The surface covered by the binder ran from a helix of the target, across several strands bearing aromatic side chains, and out to the neighbouring loops. The target was a bile-acid 7-alpha-dehydratase from Mycobacteriaceae, and the binder was a 63-residue minibinder. All structures and changes in binding described here were computed, not measured.

Target sequence: MSDPTEPTTWDEIEAVRQLKARYFRHLDTKDWEAWRDLFADDVVGTFDNAVATEGADAAGQTWVGVDELVTSIRGVLEGCTTVHHGHTPEIVLESPTTATGIWAMADIVDFPGGHTLTGAGHYHETYTKTAGQWRIQSIHLTRTRMAFTQAEGAHAHLG

Starting binder sequence: MELTKKEEIMEQMIIIIEILIDKVDYFKDHDDDDDDDDDYLNNMFKFFFRQFLALYNELQSLQ

Backbone model:
């Protein structure tokens, strides 16, 4: 057992796992204040909107700072029903206050009007611990799959 | 092969526009008088329009 006066490596890895669990829950329940608290103030986020292929852009968009990140993601997802799930993380403690993580992920985004995005990919993240709390310092979502479908009956009667 | 790729890109561009229109309608139907809806609209437009432009540039590269 580890030194009782210090967190173990396992305690820190578990804290990072639970940080990311709260990321998914607050995002999908649209608790934007709680979601904001998960990020460093100077977070950098890049979210790809396509699968990268030779000669093709992954259509990633980068936001710098927690205000810009949260406002931007909220604008994209407000009014949507979303499911974001991450799993099988590879978490490495780089120092007492820094860590990295790679998460497999899958998502569903139901847009107003009946379009649905179903995707998969990986989060590539760094974390920093400040005042005893881990926060996301950088996040990059890459995509291995993106598919759009349209719900039956989403076409309005236009004529 | 290249014709099929072009068609896929054009379909994605149309979907992006349809999503954008639906999101604009959502914000108009839920227009609260006390919030920064303009910031959300602006960021939503930037997000989807940048994706649209990226697809347009990819389409042009296939000519």

At the start, the binder's first helix laid Ile15 and Ile19 against a patch formed by target Phe111, His115 and Phe148. Its second helix ran along target Thr71 to Val76 and on toward Asn49. Each mutant was made from the best design so far, called the parent.

The binder bearing Phe27 to Asp and Asn43 to Ser was predicted to engage the target far less tightly than the parent. Phe27 had rested on target Glu78, and Asn43 had hydrogen-bonded to target Ser72. The mutant could not be placed reliably. An aspartate might have repelled Glu78, though neither substitution was tested alone.

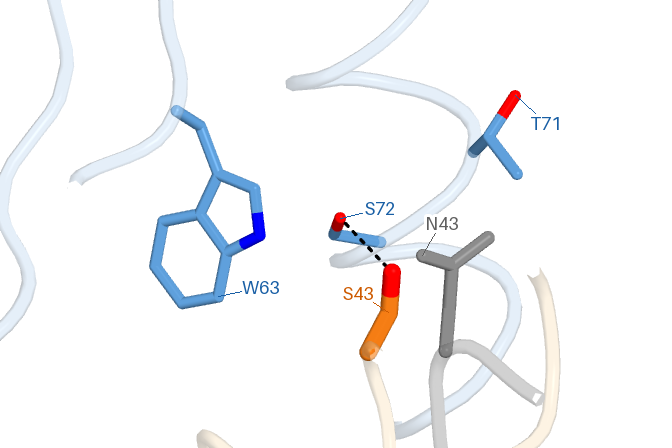
Asn43 to Ser near target Trp63, Thr71 and Ser72, with the old side chain gray, the new one orange and target residues blue. Throughout, dashed lines are the polar contacts of just the one model drawn; the text goes by what most predictions agree on, which may be fewer bonds.

The variant with Tyr40 to Leu and Gln51 to Val was expected to bind more avidly, and became the parent. Leu40 kept the tyrosine's contacts with target Thr71, Arg74 and Gly75, without its hydrogen bond to Arg74. Binder Val51 gave up a bond to the backbone of target Asn49 but still touched that residue and added Met146 and Phe148. Together, the nonpolar contacts apparently outweighed the lost bonds.

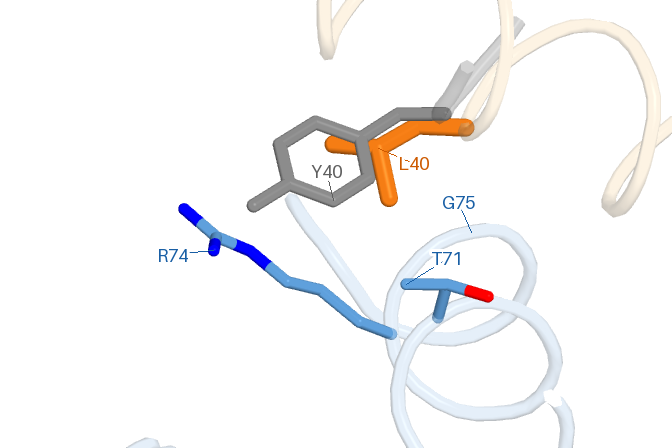
Tyr40 to Leu beside target Thr71, Arg74 and Gly75.

Glu18 to Tyr and Asp22 to Gln yielded a far looser binder in the prediction. Glu18 had hydrogen-bonded to target His115, while Asp22 had lain against target Pro112 and Gly113. No dependable complex emerged, suggesting that at least one of these acidic residues helped seat the first helix.

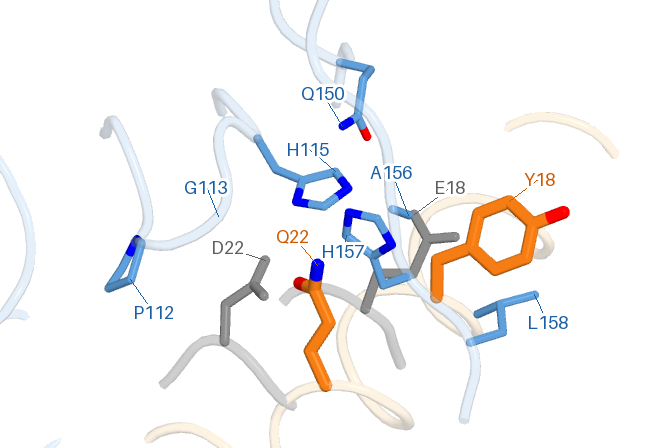
Glu18 to Tyr and Asp22 to Gln, with target residues including Pro112, Gly113 and His115.

A mutant combining Gln12 to Glu, Glu18 to Val and Asn43 to Ala was compared with the parent, and its predicted binding was judged far worse. The original residues had hydrogen-bonded to the target's Phe148 backbone, His115 and Ser72, respectively. Disturbing these bonds together may have been too costly, but the mutant's placement was too uncertain to tell.

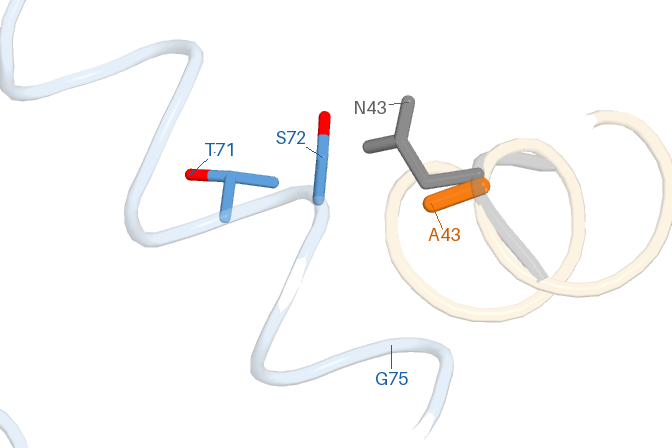
Asn43 to Ala beside target Thr71, Ser72 and Gly75.

In comparison to the parent, the binder carrying Leu40 to Asp and Met44 to Asn showed a large loss of computed affinity. Both original residues had covered target Gly75, where the absence of a side chain leaves a flat patch of helix. Polar groups were probably costly to bury there, although no trustworthy arrangement was found to confirm this.

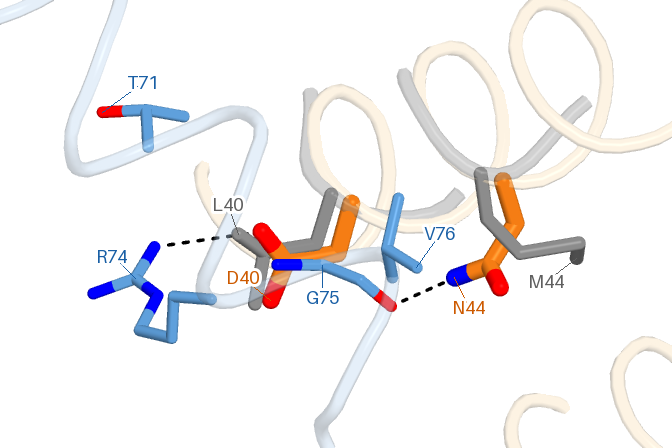
Leu40 to Asp and Met44 to Asn near target Thr71, Arg74, Gly75 and Val76.

The binder bearing Tyr26 to Trp and Glu58 to Gln was predicted to engage the target more tightly, and both substitutions were kept. Trp26 met the same target residues as the tyrosine, Glu78, Gly79 and Pro112, and its broader ring may have covered them better. Binder residue 58, previously without a lasting contact, lost its charge and grazed target Ala50.

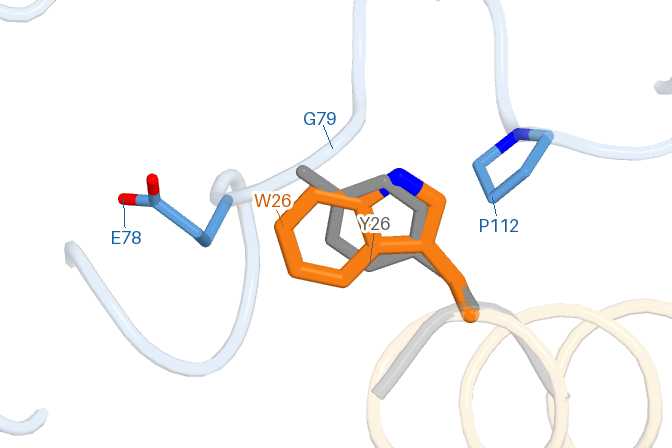
Tyr26 to Trp beside target Glu78, Gly79 and Pro112.

The variant with Glu18 to Leu and Lys23 to Pro was expected to bind far less avidly than the parent. Glu18 had bonded to target His115, and Lys23 to the backbone of target Gly75, Val76 and Glu78. Neither replacement held a contact, and the binder shifted, with Ile19 leaving target Phe111. Proline, lacking a backbone amide hydrogen, may also have distorted the first helix.

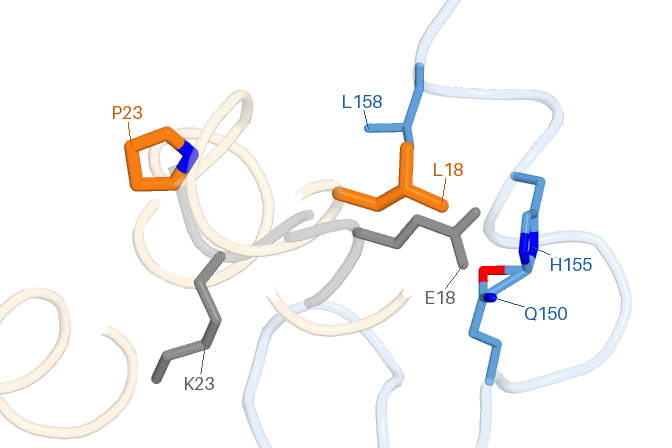
Lys23 to Pro and Glu18 to Leu, with the old binder overlaid on the new placement and target Gln150, His155 and Leu158 drawn.

Phe47 to Met and Phe48 to Tyr yielded a looser binder, as modelled. Met47 kept target Val76 and added Gln61 and Trp63, while Tyr48 stayed on target Val76 and Phe111 and bonded to the Val76 backbone. Elsewhere, however, binder Gln12 lost its bond to target Phe148, and binder Val51 left that residue. The local gains may have come at the expense of the overall fit.

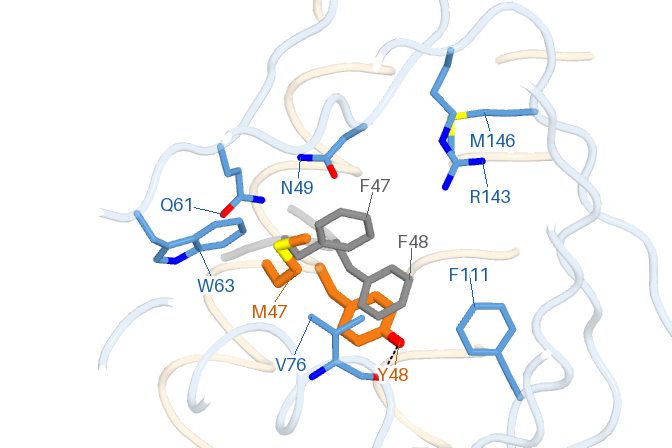
Phe47 to Met and Phe48 to Tyr, with target residues including Gln61, Trp63, Val76 and Phe111.

A mutant combining Phe27 to Tyr, Asn43 to Ala and Arg50 to Gly was judged better in predicted binding, and became the parent. Where Phe27 had only brushed the target, Tyr27 hydrogen-bonded to the backbone of target Gly75. Ala43 lost the bond to target Ser72 but sat against it and Thr71. Gly50 exchanged the arginine's packing on target Asn49 and Gln61 for a backbone hydrogen bond to Asn49. Alanine at 43 was therefore tolerable here, despite its earlier appearance in a poor mutant.

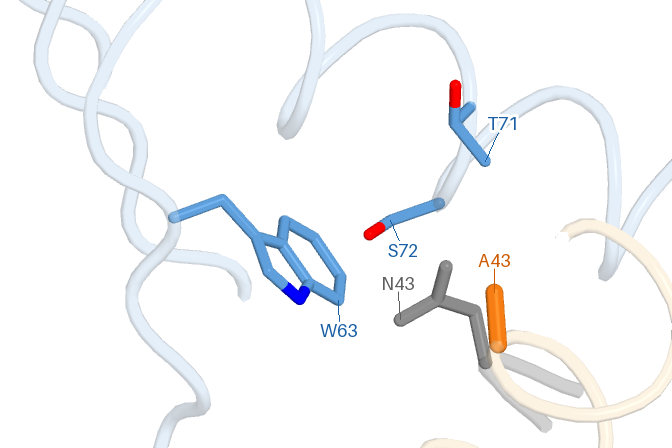
Asn43 to Ala beside target Trp63, Thr71 and Ser72.

Relative to the parent, the binder carrying Lys5 to Arg and Met44 to Ala showed essentially no change in computed affinity, and was not kept. Binder position 5 made no lasting contact either way. Ala44 only skimmed target Gly75 and Val76, so the methionine's fuller contact with Gly75 seemed dispensable.

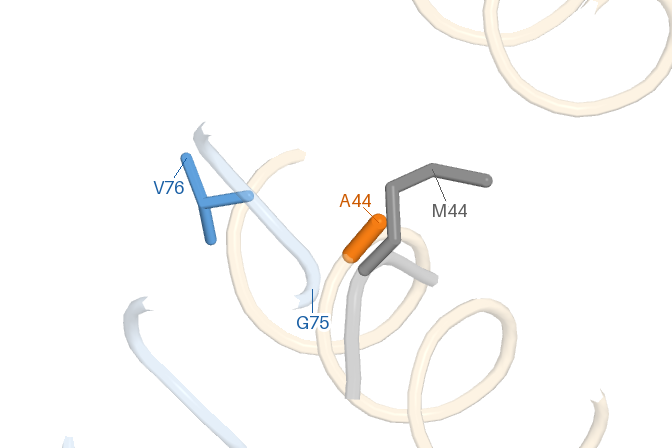
Met44 to Ala near target Gly75 and Val76.

The binder bearing Lys23 to Thr, Asp36 to Glu and Met44 to Ala was predicted to engage the target more tightly, and all three were carried forward. Thr23 surrendered the lysine's bonds to the target backbone, and Ala44 again made only light contact. Glu36, one carbon longer than the unengaged aspartate, formed a salt bridge with target Arg74. That pairing may have helped, but its share was not isolated.

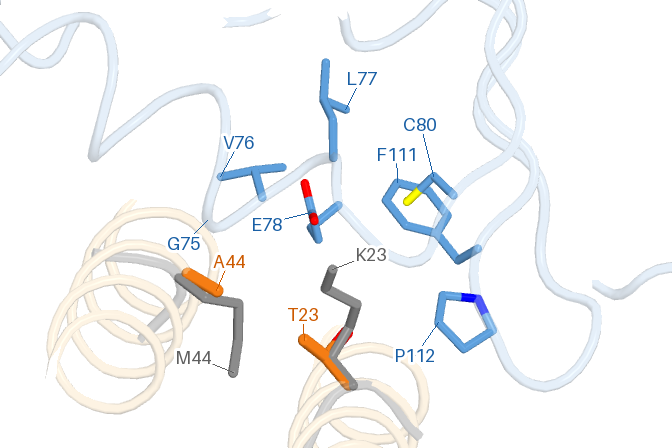
Lys23 to Thr and Met44 to Ala, with target residues including Gly75, Val76, Glu78 and Pro112.

The variant with Trp26 to Ile and Phe47 to Glu was expected to bind far less avidly than the parent. Ile26 retained target Pro112 but no longer covered Glu78 or Gly79. Glu47 remained against target Trp63 and Val76 and even hydrogen-bonded to Trp63, yet this probably did not repay the cost of placing a charge among nonpolar side chains.

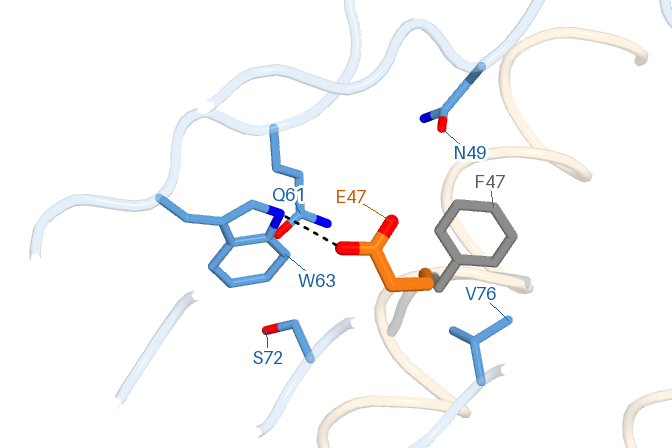
Phe47 to Glu near target Asn49, Gln61, Trp63, Ser72 and Val76.

Gln12 to Met and Glu36 to Ile yielded a binder predicted to be equivalent to the parent, which was retained. Met12 lay on target Phe148 without the glutamine's hydrogen bond. Ile36 traded the salt bridge for contact with target Glu78, while the backbone of binder Asp35 bonded to target Arg74. Both lost polar interactions thus appeared replaceable.

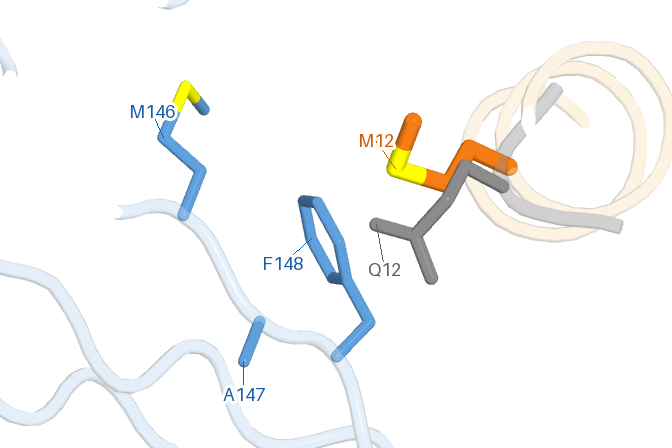
Gln12 to Met beside target Met146, Ala147 and Phe148.

A mutant with Tyr27 to Gln and Ala54 to Leu was weighed against the parent, and its predicted binding was judged worse. Gln27 preserved the bond to target Gly75, but Leu54 only grazed target Asn49 and Ala59, whereas alanine had sat against Asn49. Binder Gln12 also lost hold of target Phe148. Either the missing ring or the added bulk could have disturbed the fit.

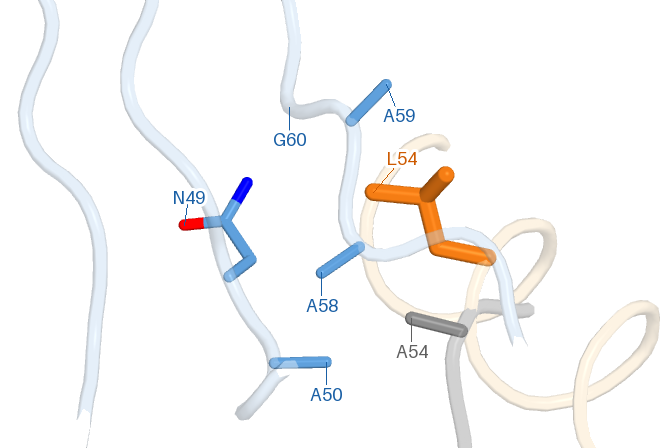
Ala54 to Leu near target Asn49, Ala50, Ala58, Ala59 and Gly60.

In comparison to the parent, the binder carrying Asp25 to Lys, Asp39 to Lys and Leu55 to Phe showed about the same computed affinity, and was set aside. The charge reversals lay at the margins, with position 25 free of steady contacts and position 39 just reaching target Thr71. Phe55 gained a contact with target Phe148, without evident net benefit.

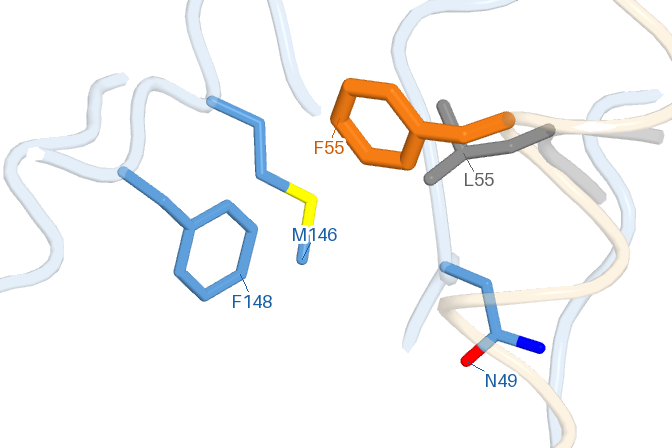
Leu55 to Phe beside target Asn49, Met146 and Phe148.

The binder bearing Gln12 to Asp and Val51 to Ala was predicted to engage the target about as tightly as the parent, which stayed in place. Asp12 touched target Phe148 without bonding to its backbone, and Ala51 kept target Asn49 but fell short of Phe148. The contacts did not explain why these losses cost so little.

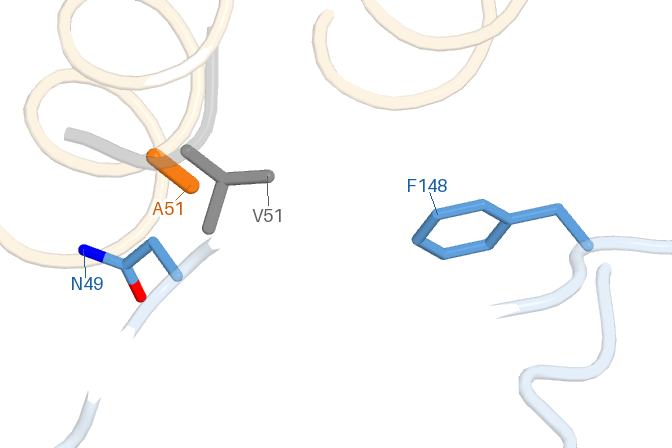
Binder Val51 to Ala near target Asn49 and Phe148.

The variant with Tyr27 to Val and Gln58 to Ile was expected to bind less avidly than the parent. The original side chains had hydrogen-bonded to the backbones of target Gly75 and target Val51, respectively. Val27 made no lasting contact, and Ile58 merely brushed target Glu54 and Ala56. Neither side chain could donate a hydrogen bond, a plausible reason for the decline.

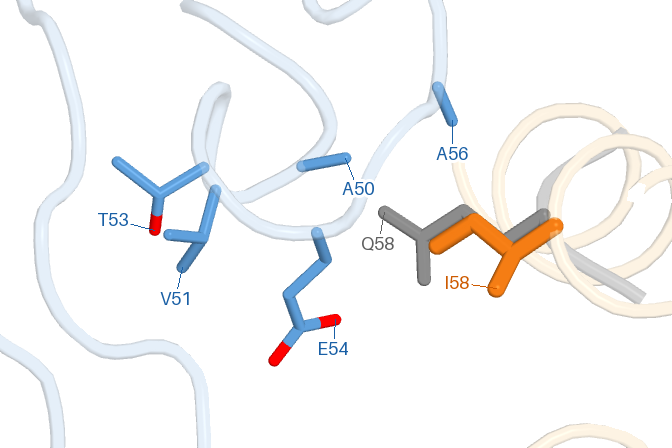
Gln58 to Ile near target Ala50, Val51, Thr53, Glu54 and Ala56.

Leu3 to Met, Ile9 to Leu and Asp33 to Gly yielded a binder modelled as equivalent to the parent, and were not kept. Binder positions 3 and 33 lay in loops and position 9 in the first helix. None held a target contact before or after.

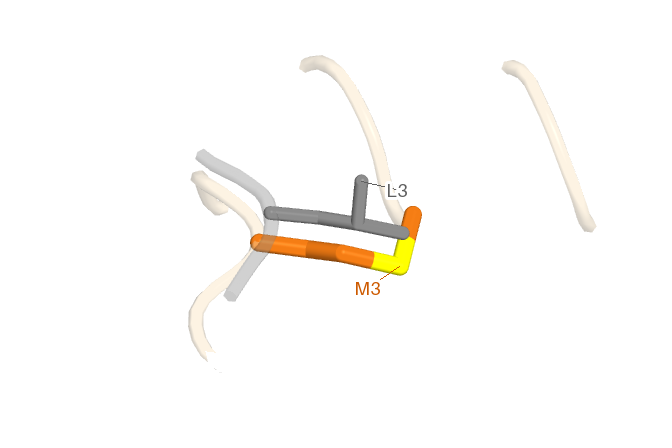
Leu3 to Met, with no target residue close enough to draw.

The best design overall was the parent established by Lys23 to Thr, Asp36 to Glu and Met44 to Ala, which had also inherited Trp26, Tyr27, Leu40, Ala43, Gly50, Val51 and Gln58. It was predicted to bind far better than the starting binder, with a confidently modelled interface.

Final binder sequence: MELTKKEEIMEQMIIIIEILIDTVDWYKDHDDDDDEDDDLLNAAFKFFFGVFLALYNQLQSLQ

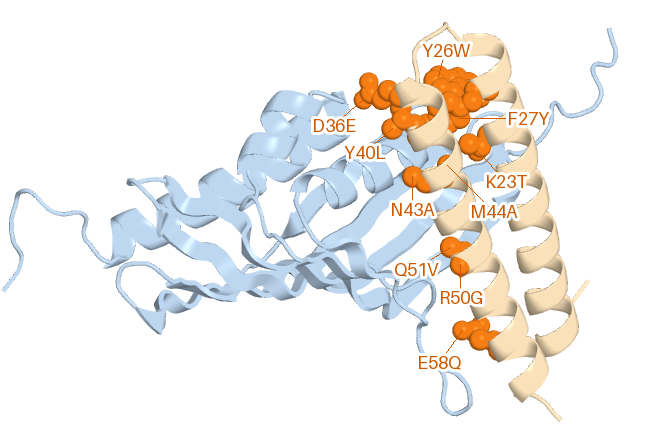
The whole final complex, with the target pale blue, the binder pale orange and side chains that differ from the start as orange spheres.

Taken together, the predictions favored a nonpolar centre. Binder Ile15 and Ile19, never varied, covered the target's patch of Phe111, His115 and Phe148. Binder Phe47 and Phe48 spanned target Trp63, Val76 and Phe111, and binder Leu40 lay on the target helix. Around that centre, the favored binder had a broad aromatic ring at 26, small residues at 43, 44, 50 and 54, and side chains at 27 and 58 able to hydrogen-bond to the target backbone. It also kept Glu18 against target His115: every mutant replacing that glutamate fared far worse, though always with other substitutions present. Binder positions 12, 36 and 51 were more forgiving.

The predictions disfavored mutants that put an acidic side chain at binder position 27, 40 or 47, or a proline in the first helix, although each of these was seen only in combination. They gave no automatic reward for extra hydrogen bonds, which seemed useful only when the nonpolar packing stayed intact.